Designing a minibinder against a bacterial DUF192 protein

Oily and charged side chains ask different things of a partner: the first favor burial, while the second need water or a polar group nearby. The site on this bacterial DUF192 domain-containing protein mixes the two, with phenylalanines and leucines beside arginine, lysine and histidine, and a 74-residue minibinder has to accommodate both. All structures and binding effects here come from computation, not measurement.

Target sequence: MAKPTLCAWRGEQKVLENVILANHFFSRLKGLLGRKSIAPDQGLLIRPCHSVHTMGMKFSIGVVFLDKDGKILHLILDMAPGRFSPVIKGARQVLELQPERLQSLNLNIGEYLRFAL

Starting binder: DELAGFSPEDIRTMAEILEIMLRMAEEAEKRFGNPNFPYAMPYAVPAPSEPLESIADYKEFLRRRIEKLRRSLQ

A model of the two together, with the target as the first chain:
Amino acid sequence: MAKPTLCAWRGEQKVLENVILANHFFSRLKGLLGRKSIAPDQGLLIRPCHSVHTMGMKFSIGVVFLDKDGKILHLILDMAPGRFSPVIKGARQVLELQPERLQSLNLNIGEYLRFAL
Amino acid sequence: DELAGFSPEDIRTMAEILEIMLRMAEEAEKRFGNPNFPYAMPYAVPAPSEPLESIADYKEFLRRRIEKLRRSLQ
Repeated sequence: MAKPTLCAWRGEQKVLENVILANHFFSRLKGLLGRKSIAPDQGLLIRPCHSVHTMGMKFSIGVVFLDKDGKILHLILDMAPGRFSPVIKGARQVLELQPERLQSLNLNIGEYLRFAL
Repeated sequence: DELAGFSPEDIRTMAEILEIMLRMAEEAEKRFGNPNFPYAMPYAVPAPSEPLESIADYKEFLRRRIEKLRRSLQ
């Protein structure tokens, strides 16, 4: 039924081309567990979500906390394995991506991301 | 089934993560003695139609999910 991949947009600019949506409890909990790496154009959008973990992971991730409308509330540019993030007030979804990619995007708190096929 | 496509190794790891979350909720409850959900719940909220109202409800939700994961490994 649902196709798993979305694009992420910053206004009219496509910033990620392969975003997987995790929207069931266990898929949200699993996250990127079991992967060896994540490609520069890939992302994982976790919805609903207000904190994330890197337990059992083998690589660092960049993390973008978003409200229900896609407004950026908080960024963690490089989250090492074996951690839990804080709970971000107002967050309703979280985007995980390659740390280097997140840094290169120069996203700012208060900007909006949109996710679409 | 919610667990379709998850390996036994992934299921085991997910159960361990939930057990950590349960211990965090128990510690928050002991330290603050209140139902401060955002502070005590470091991961995904339940389904939107079933909001949790207390730390006790959150702990029970976690216990039920841990039990489900453990049963799937038997």

In the starting model, the binder's opening loop and second helix surround target F26, while its first helix lies across target L29, K30, L33 and F84. The binder's middle loop runs past target H50. Every swap is made in the binder, and each mutant is built from and compared with the parent sequence, meaning the best design so far.

The first mutant is K68E, which is predicted to bind the target about as well as the parent, so it is not kept. Glutamate rests against target F26 just as lysine does, which suggests that this contact tolerates either charge. Hydrogen bonds appear from binder E2 and A44 to target F26 and S51, without a clear benefit.

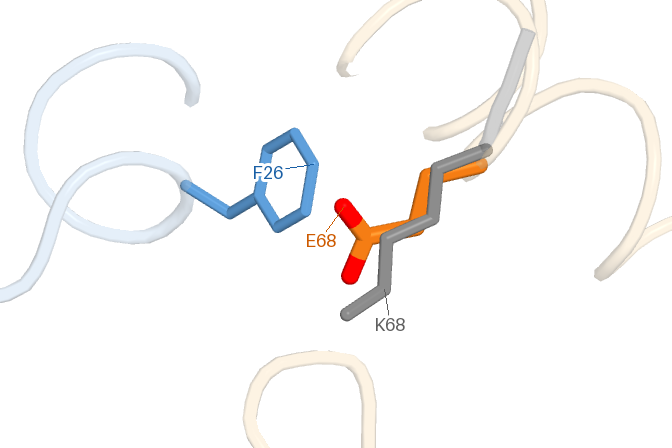
K68E beside target F26, with the old side chain in gray, the new one in orange and target residues in blue. The close-ups each come from a single predicted structure, whose polar contacts are dashed; the text goes by what most predictions agree on, which may be fewer bonds.

If D1N and D10V go ahead, the parent is expected to be outperformed as a binder. Position 1 has no steady contact before or after. Position 10, in the first helix, trades a salt bridge with target K30 for nonpolar contact with K30 and L33. An uncharged residue may suit this oily patch better, though neither swap is tested alone. Both enter the parent sequence.

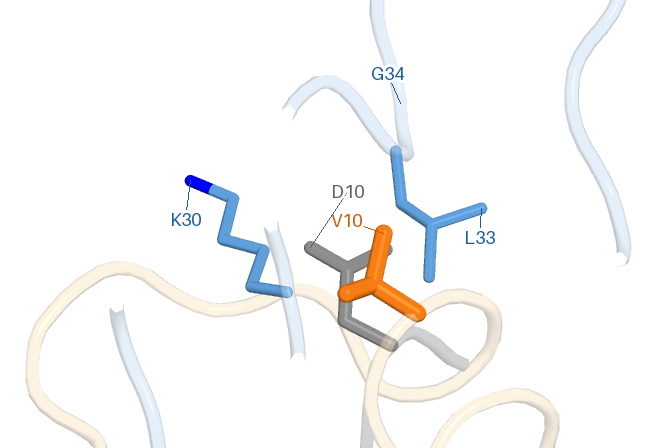
D10V with target K30, L33 and G34.

The mutant with E2M and K68A is predicted to perform worse than the parent, and is dropped. Methionine keeps the opening loop's contact with target F26 and adds target H24, but alanine at 68 only grazes F26. Uncovering that ring is a plausible cost, although E2M could also contribute.

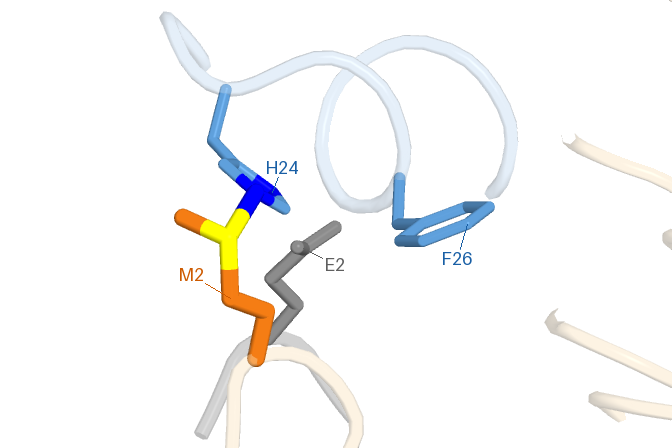
E2M with target H24 and F26.

All told, the F6I mutant is computed to bind much like the parent, which stays in place. Phenylalanine in the opening loop touches target F26 and K30, whereas isoleucine retains only K30. With other binder residues around F26, this ring seems dispensable.

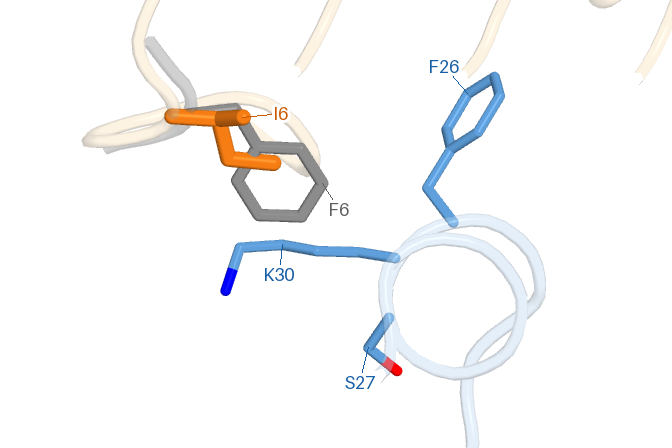
F6I with target F26, S27 and K30.

With L3F and T13S, the prediction leaves the parent as much the better binder. Phenylalanine at 3 still meets target F26, but serine, lacking threonine's methyl group, scarcely reaches target L33. Binder I17 also loses target F84. The bulkier ring or the thinner helix face could be responsible, and neither swap is kept.

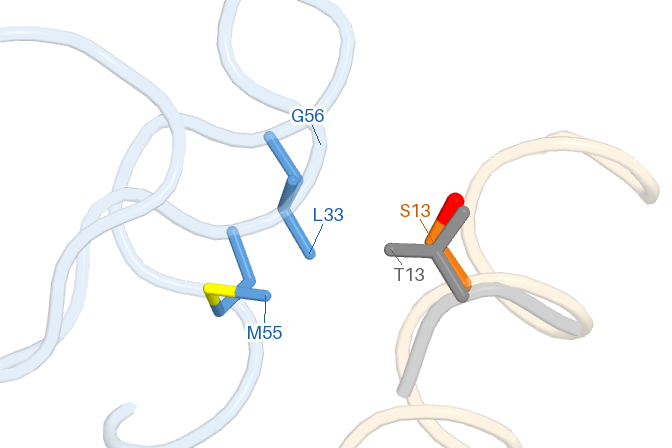
T13S with target L33, M55 and G56.

The I17K and L18E mutant performs far worse in the prediction and is discarded. In the parent's first helix, I17 sits among target L29, H53, M55 and F84, and L18 meets target F25 and L29. The mutant has no reliable modelled placement, probably because burying charges on this largely nonpolar surface is costly.

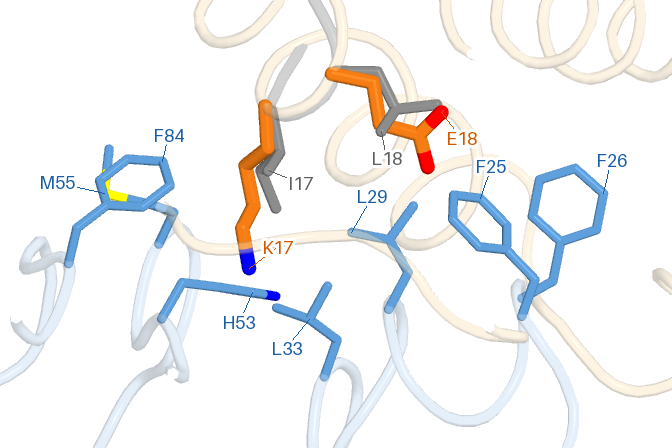
I17K and L18E laid onto the parent's pose, with target F25, F26, L29, L33, H53, M55 and F84.

Y43G with R65A makes little difference to predicted binding, so the parent is retained. Binder Y43 has no steady contact in this parent, and glycine there makes a backbone hydrogen bond to target S51. In the second helix, alanine at 65 keeps target F26 but loses F25. The effects may be small, or may cancel.

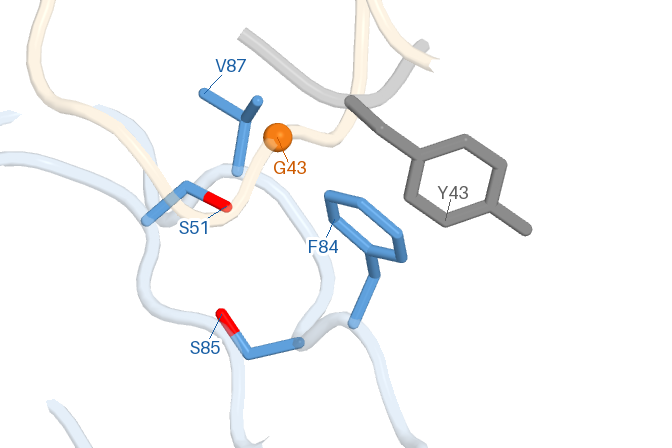
Y43G with target S51, F84, S85 and V87.

Given M14W and A47H, the parent is expected to remain the better binder by a wide margin. Binder M14 lies against target F26, L29 and K30, while A47 just brushes target R28. The mutant cannot be placed with confidence and is set aside. A rigid tryptophan may overfill methionine's space, but the histidine could also interfere.

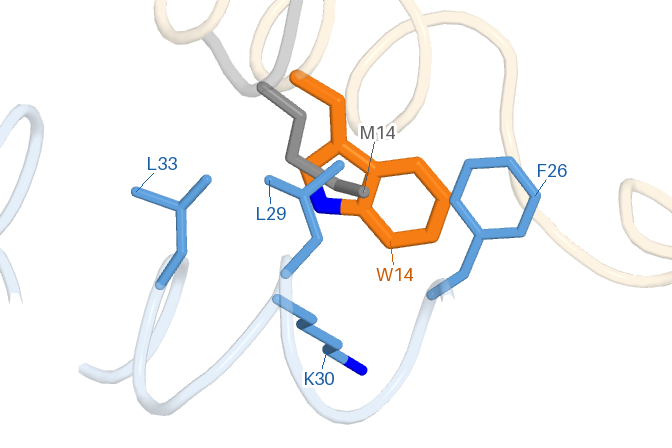
M14W with target F26, L29, K30 and L33.

Against the target, the Y39E and R65K mutant is predicted to outperform the parent. Position 39 makes no steady contact either way, and lysine at 65 covers target F25 and F26 as arginine does. Elsewhere, binder Y43 reaches target S85, and binder S49 hydrogen-bonds to target R28. The middle loop may settle differently, but the swapped residues' own contacts do not explain the gain. Both swaps join the parent sequence.

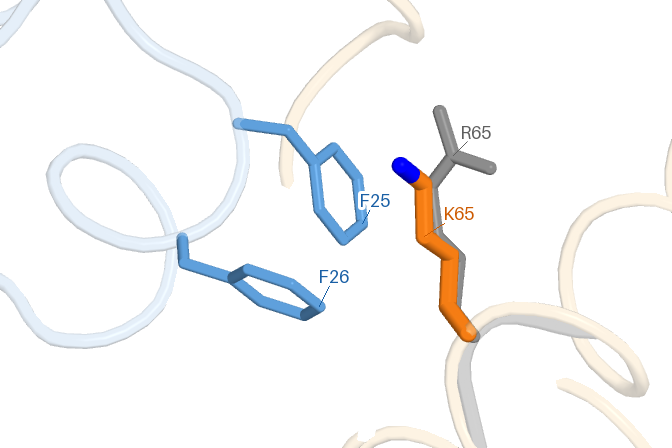
R65K with target F25 and F26.

The L3P and L18S mutant is computed to bind far more weakly and is not adopted. The parent's leucines cover target F26 from position 3 and target F25 and L29 from position 18, and the mutant has no dependable pose. Proline restricts the backbone and serine offers little nonpolar surface, so either could undermine this patch.

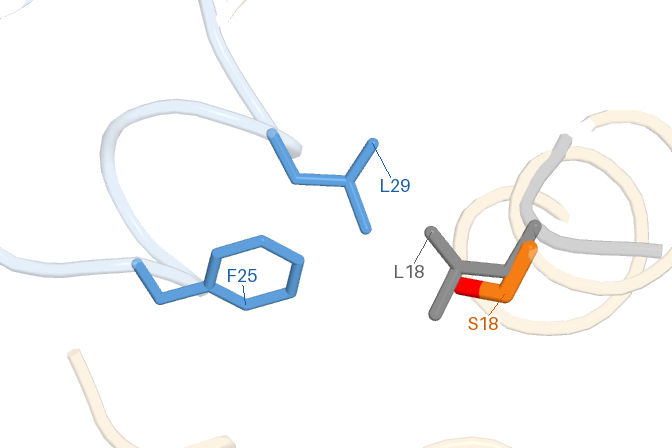
L18S laid onto the parent's pose, with target F25 and L29.

If F6H and A44N are made, the parent should remain the better binder in the model, so neither is kept. Histidine keeps target K30 but loses F26, as isoleucine does at little apparent cost. Asparagine replaces alanine's glancing contacts with a hydrogen bond to the backbone of target R28 and contact with target C49. Meanwhile, binder M14, Y43 and P46 lose target F26, S85 and L29, respectively, perhaps outweighing the new bond.

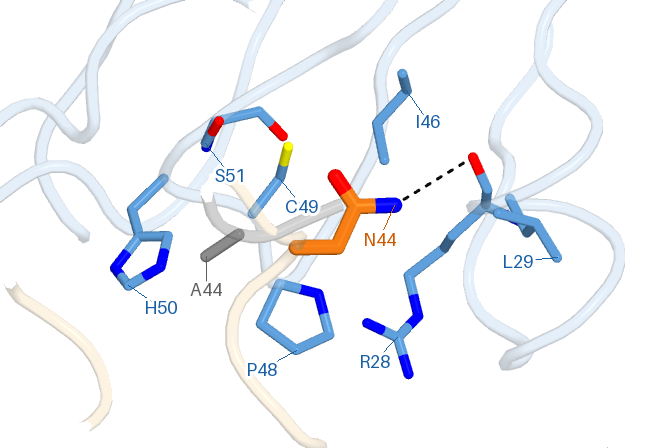
A44N, the old binder laid onto the new pose, with target R28, L29, I46, P48, C49, H50 and S51.

The V10A and K68R mutant performs on par with the parent in the prediction and is not carried forward. Arginine maintains the contact with target F26, while alanine loses target K30 and only skims L33. Valine's extra bulk therefore seems unnecessary, and its earlier contribution, if any, may lie in removing aspartate.

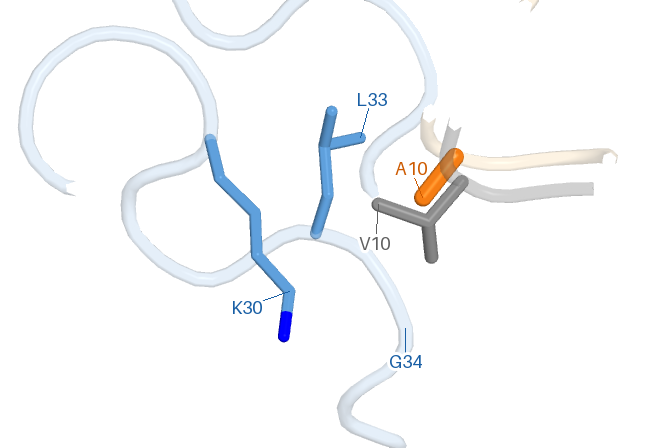
V10A with target K30, L33 and G34.

All told, F37M leaves predicted binding about the same, and the parent stands. Neither side chain at this loop position steadily touches the target. Binder Y43 and S49 lose their links to target S85 and R28, which suggests that those links are not essential.

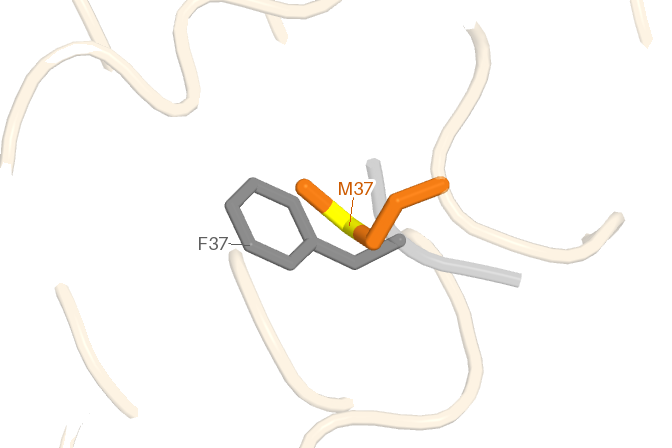
F37M, with no target residue close enough to be drawn.

With A47E, the parent is expected to be outperformed by a wide margin. Alanine in the middle loop already makes a backbone hydrogen bond to target R28. Glutamate keeps it, lies against target C49 and H50, and adds a hydrogen bond to the H50 backbone, although binder Y43 loses target S85. The longer side chain probably anchors the loop, its carboxylate being well suited to accept a backbone hydrogen bond. This single swap enters the parent sequence.

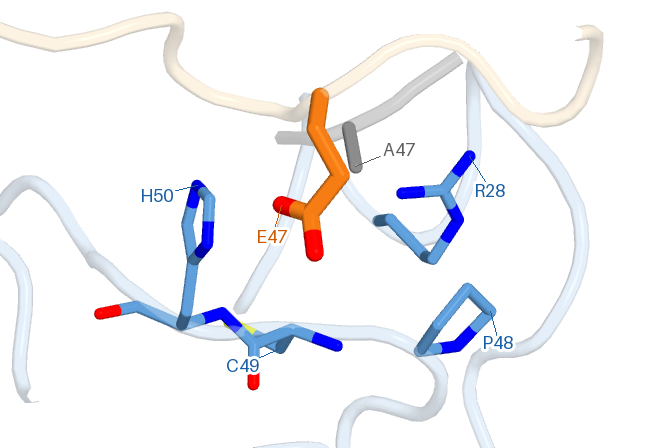
A47E with target R28, P48, C49 and H50.

The L3I and F37M mutant is predicted to perform far worse, and is dropped. Isoleucine still touches target F26, and position 37 still has no steady contact, yet binder M21 loses target F84 and binder V45 loses target H53 and F84. F37M alone is about neutral in the previous parent, so suspicion falls on L3I, though its local contact does not explain these losses.

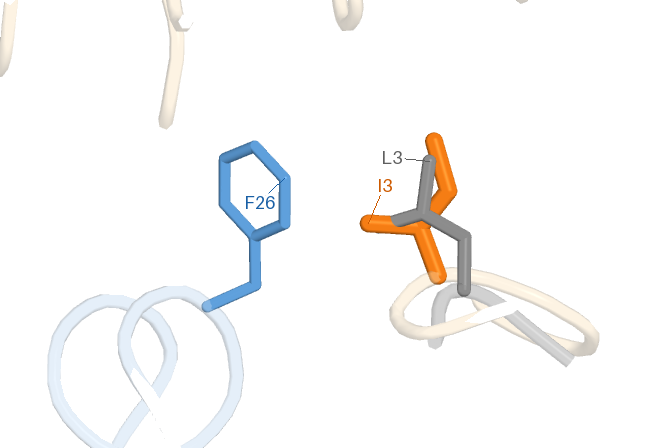
L3I beside target F26.

The mutant carrying E9N and I20D is computed to bind far more weakly, so the parent is unchanged. In the first helix, position 9 gives up only a faint contact with target K58, but position 20 leaves target F84, whose ring is a poor partner for aspartate. Binder V45 also shifts from target S51, V52 and H53 to H50, and binder Y43 gains a backbone hydrogen bond to target S51. Losing the isoleucine is the likelier cause, though it is not isolated.

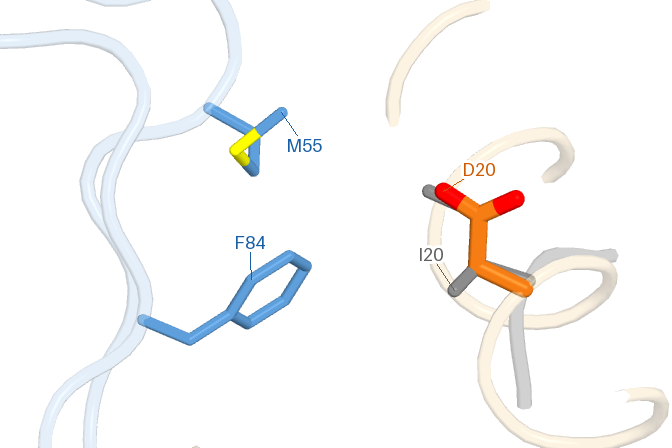
I20D with target M55 and F84.

If P42K goes ahead, the parent is predicted to be much the better binder, so proline stays. Proline only brushes target V87, and lysine only brushes V87 and H50. Binder A44 gains a backbone hydrogen bond to target H50, but binder I17 and Y43 lose target F84, and binder V45 loses target V52. Proline's value probably lies in shaping the middle loop.

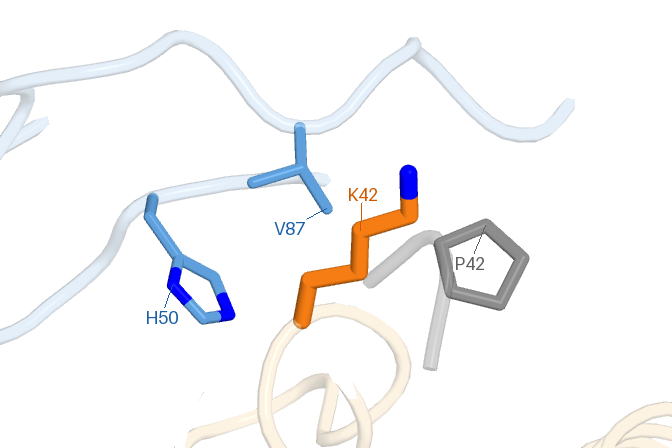
P42K, the old binder laid onto the new pose, with target H50 and V87.

The M14L mutant performs worse in the prediction and is not kept. Leucine retains target L29 and K30 but exchanges F26 for L33. Binder I17, Y43 and V45 also lose target L29, F84 and S51, respectively. Methionine's slim, flexible chain seems to fit where a branched leucine, and perhaps a broad tryptophan, does not.

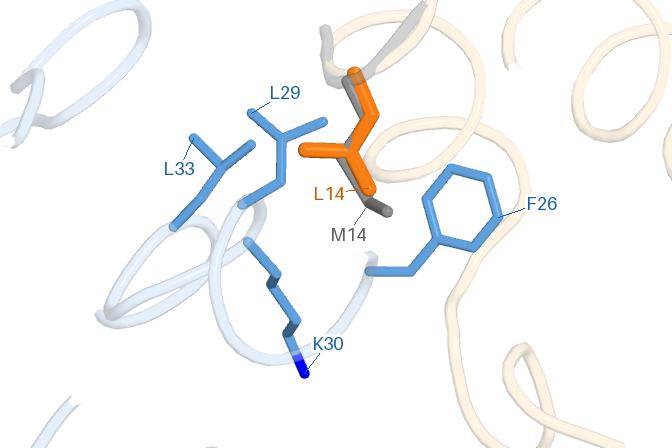
M14L with target F26, L29, K30 and L33.

Combining M14L with K68E also gives weaker predicted binding than the parent. Leucine again trades target F26 for L33, while glutamate at 68 stays against F26. Binder E2 gains contact with target H24 and hydrogen bonds to the backbone of target F25 and F26, but binder I17, V45 and S49 lose target L29, F84 and R28, respectively. The earlier single swaps point to M14L as the cause, and neither is kept.

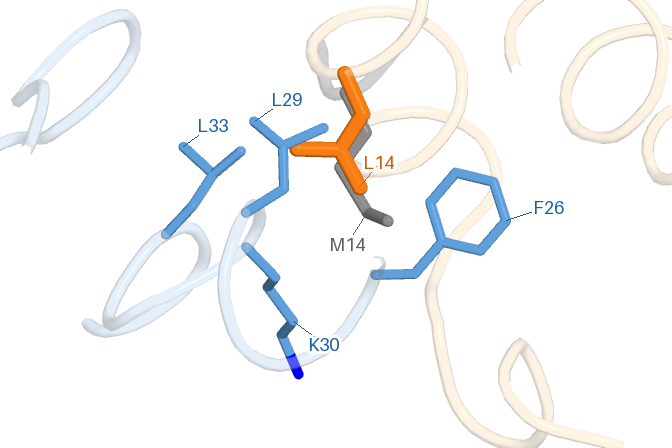
M14L, here accompanied by K68E, with target F26, L29, K30 and L33.

The best design overall carries D1N, D10V, Y39E, R65K and A47E. It has a confidently modelled interface and is predicted to bind far better than the starting binder.

Final binder: NELAGFSPEVIRTMAEILEIMLRMAEEAEKRFGNPNFPEAMPYAVPEPSEPLESIADYKEFLRRKIEKLRRSLQ

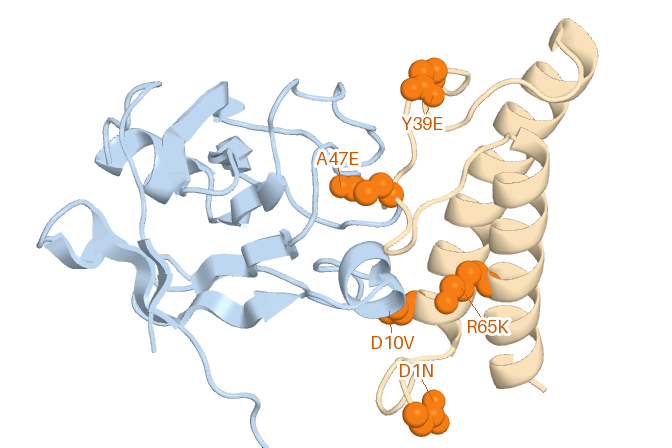
The whole final complex, with the target in pale blue, the binder in pale orange and the side chains that differ from the start as orange spheres.

The predictions favor a continuous nonpolar face over target F25, F26, L29, L33 and F84. The binder supplies it through L3, M14, I17, L18, I20 and M21, supported by T13, F61 and L69. Shape appears to matter as well as oiliness: methionine is preferred at binder position 14, and every mutant replacing binder L3 fares far worse, though always with a second swap. Binder position 10 seems content with a small uncharged residue, position 6 accepts isoleucine, and position 68 accepts long side chains of either charge.

At the polar edge, the predictions favor glutamate at binder position 47, reaching the backbone of target H50, and proline at 42, which probably helps hold binder Y43 and V45 against the target. They argue against charged or small polar residues in place of binder I17, L18 and I20, although that evidence comes from paired swaps, and against new hydrogen bonds that come at the expense of nonpolar packing.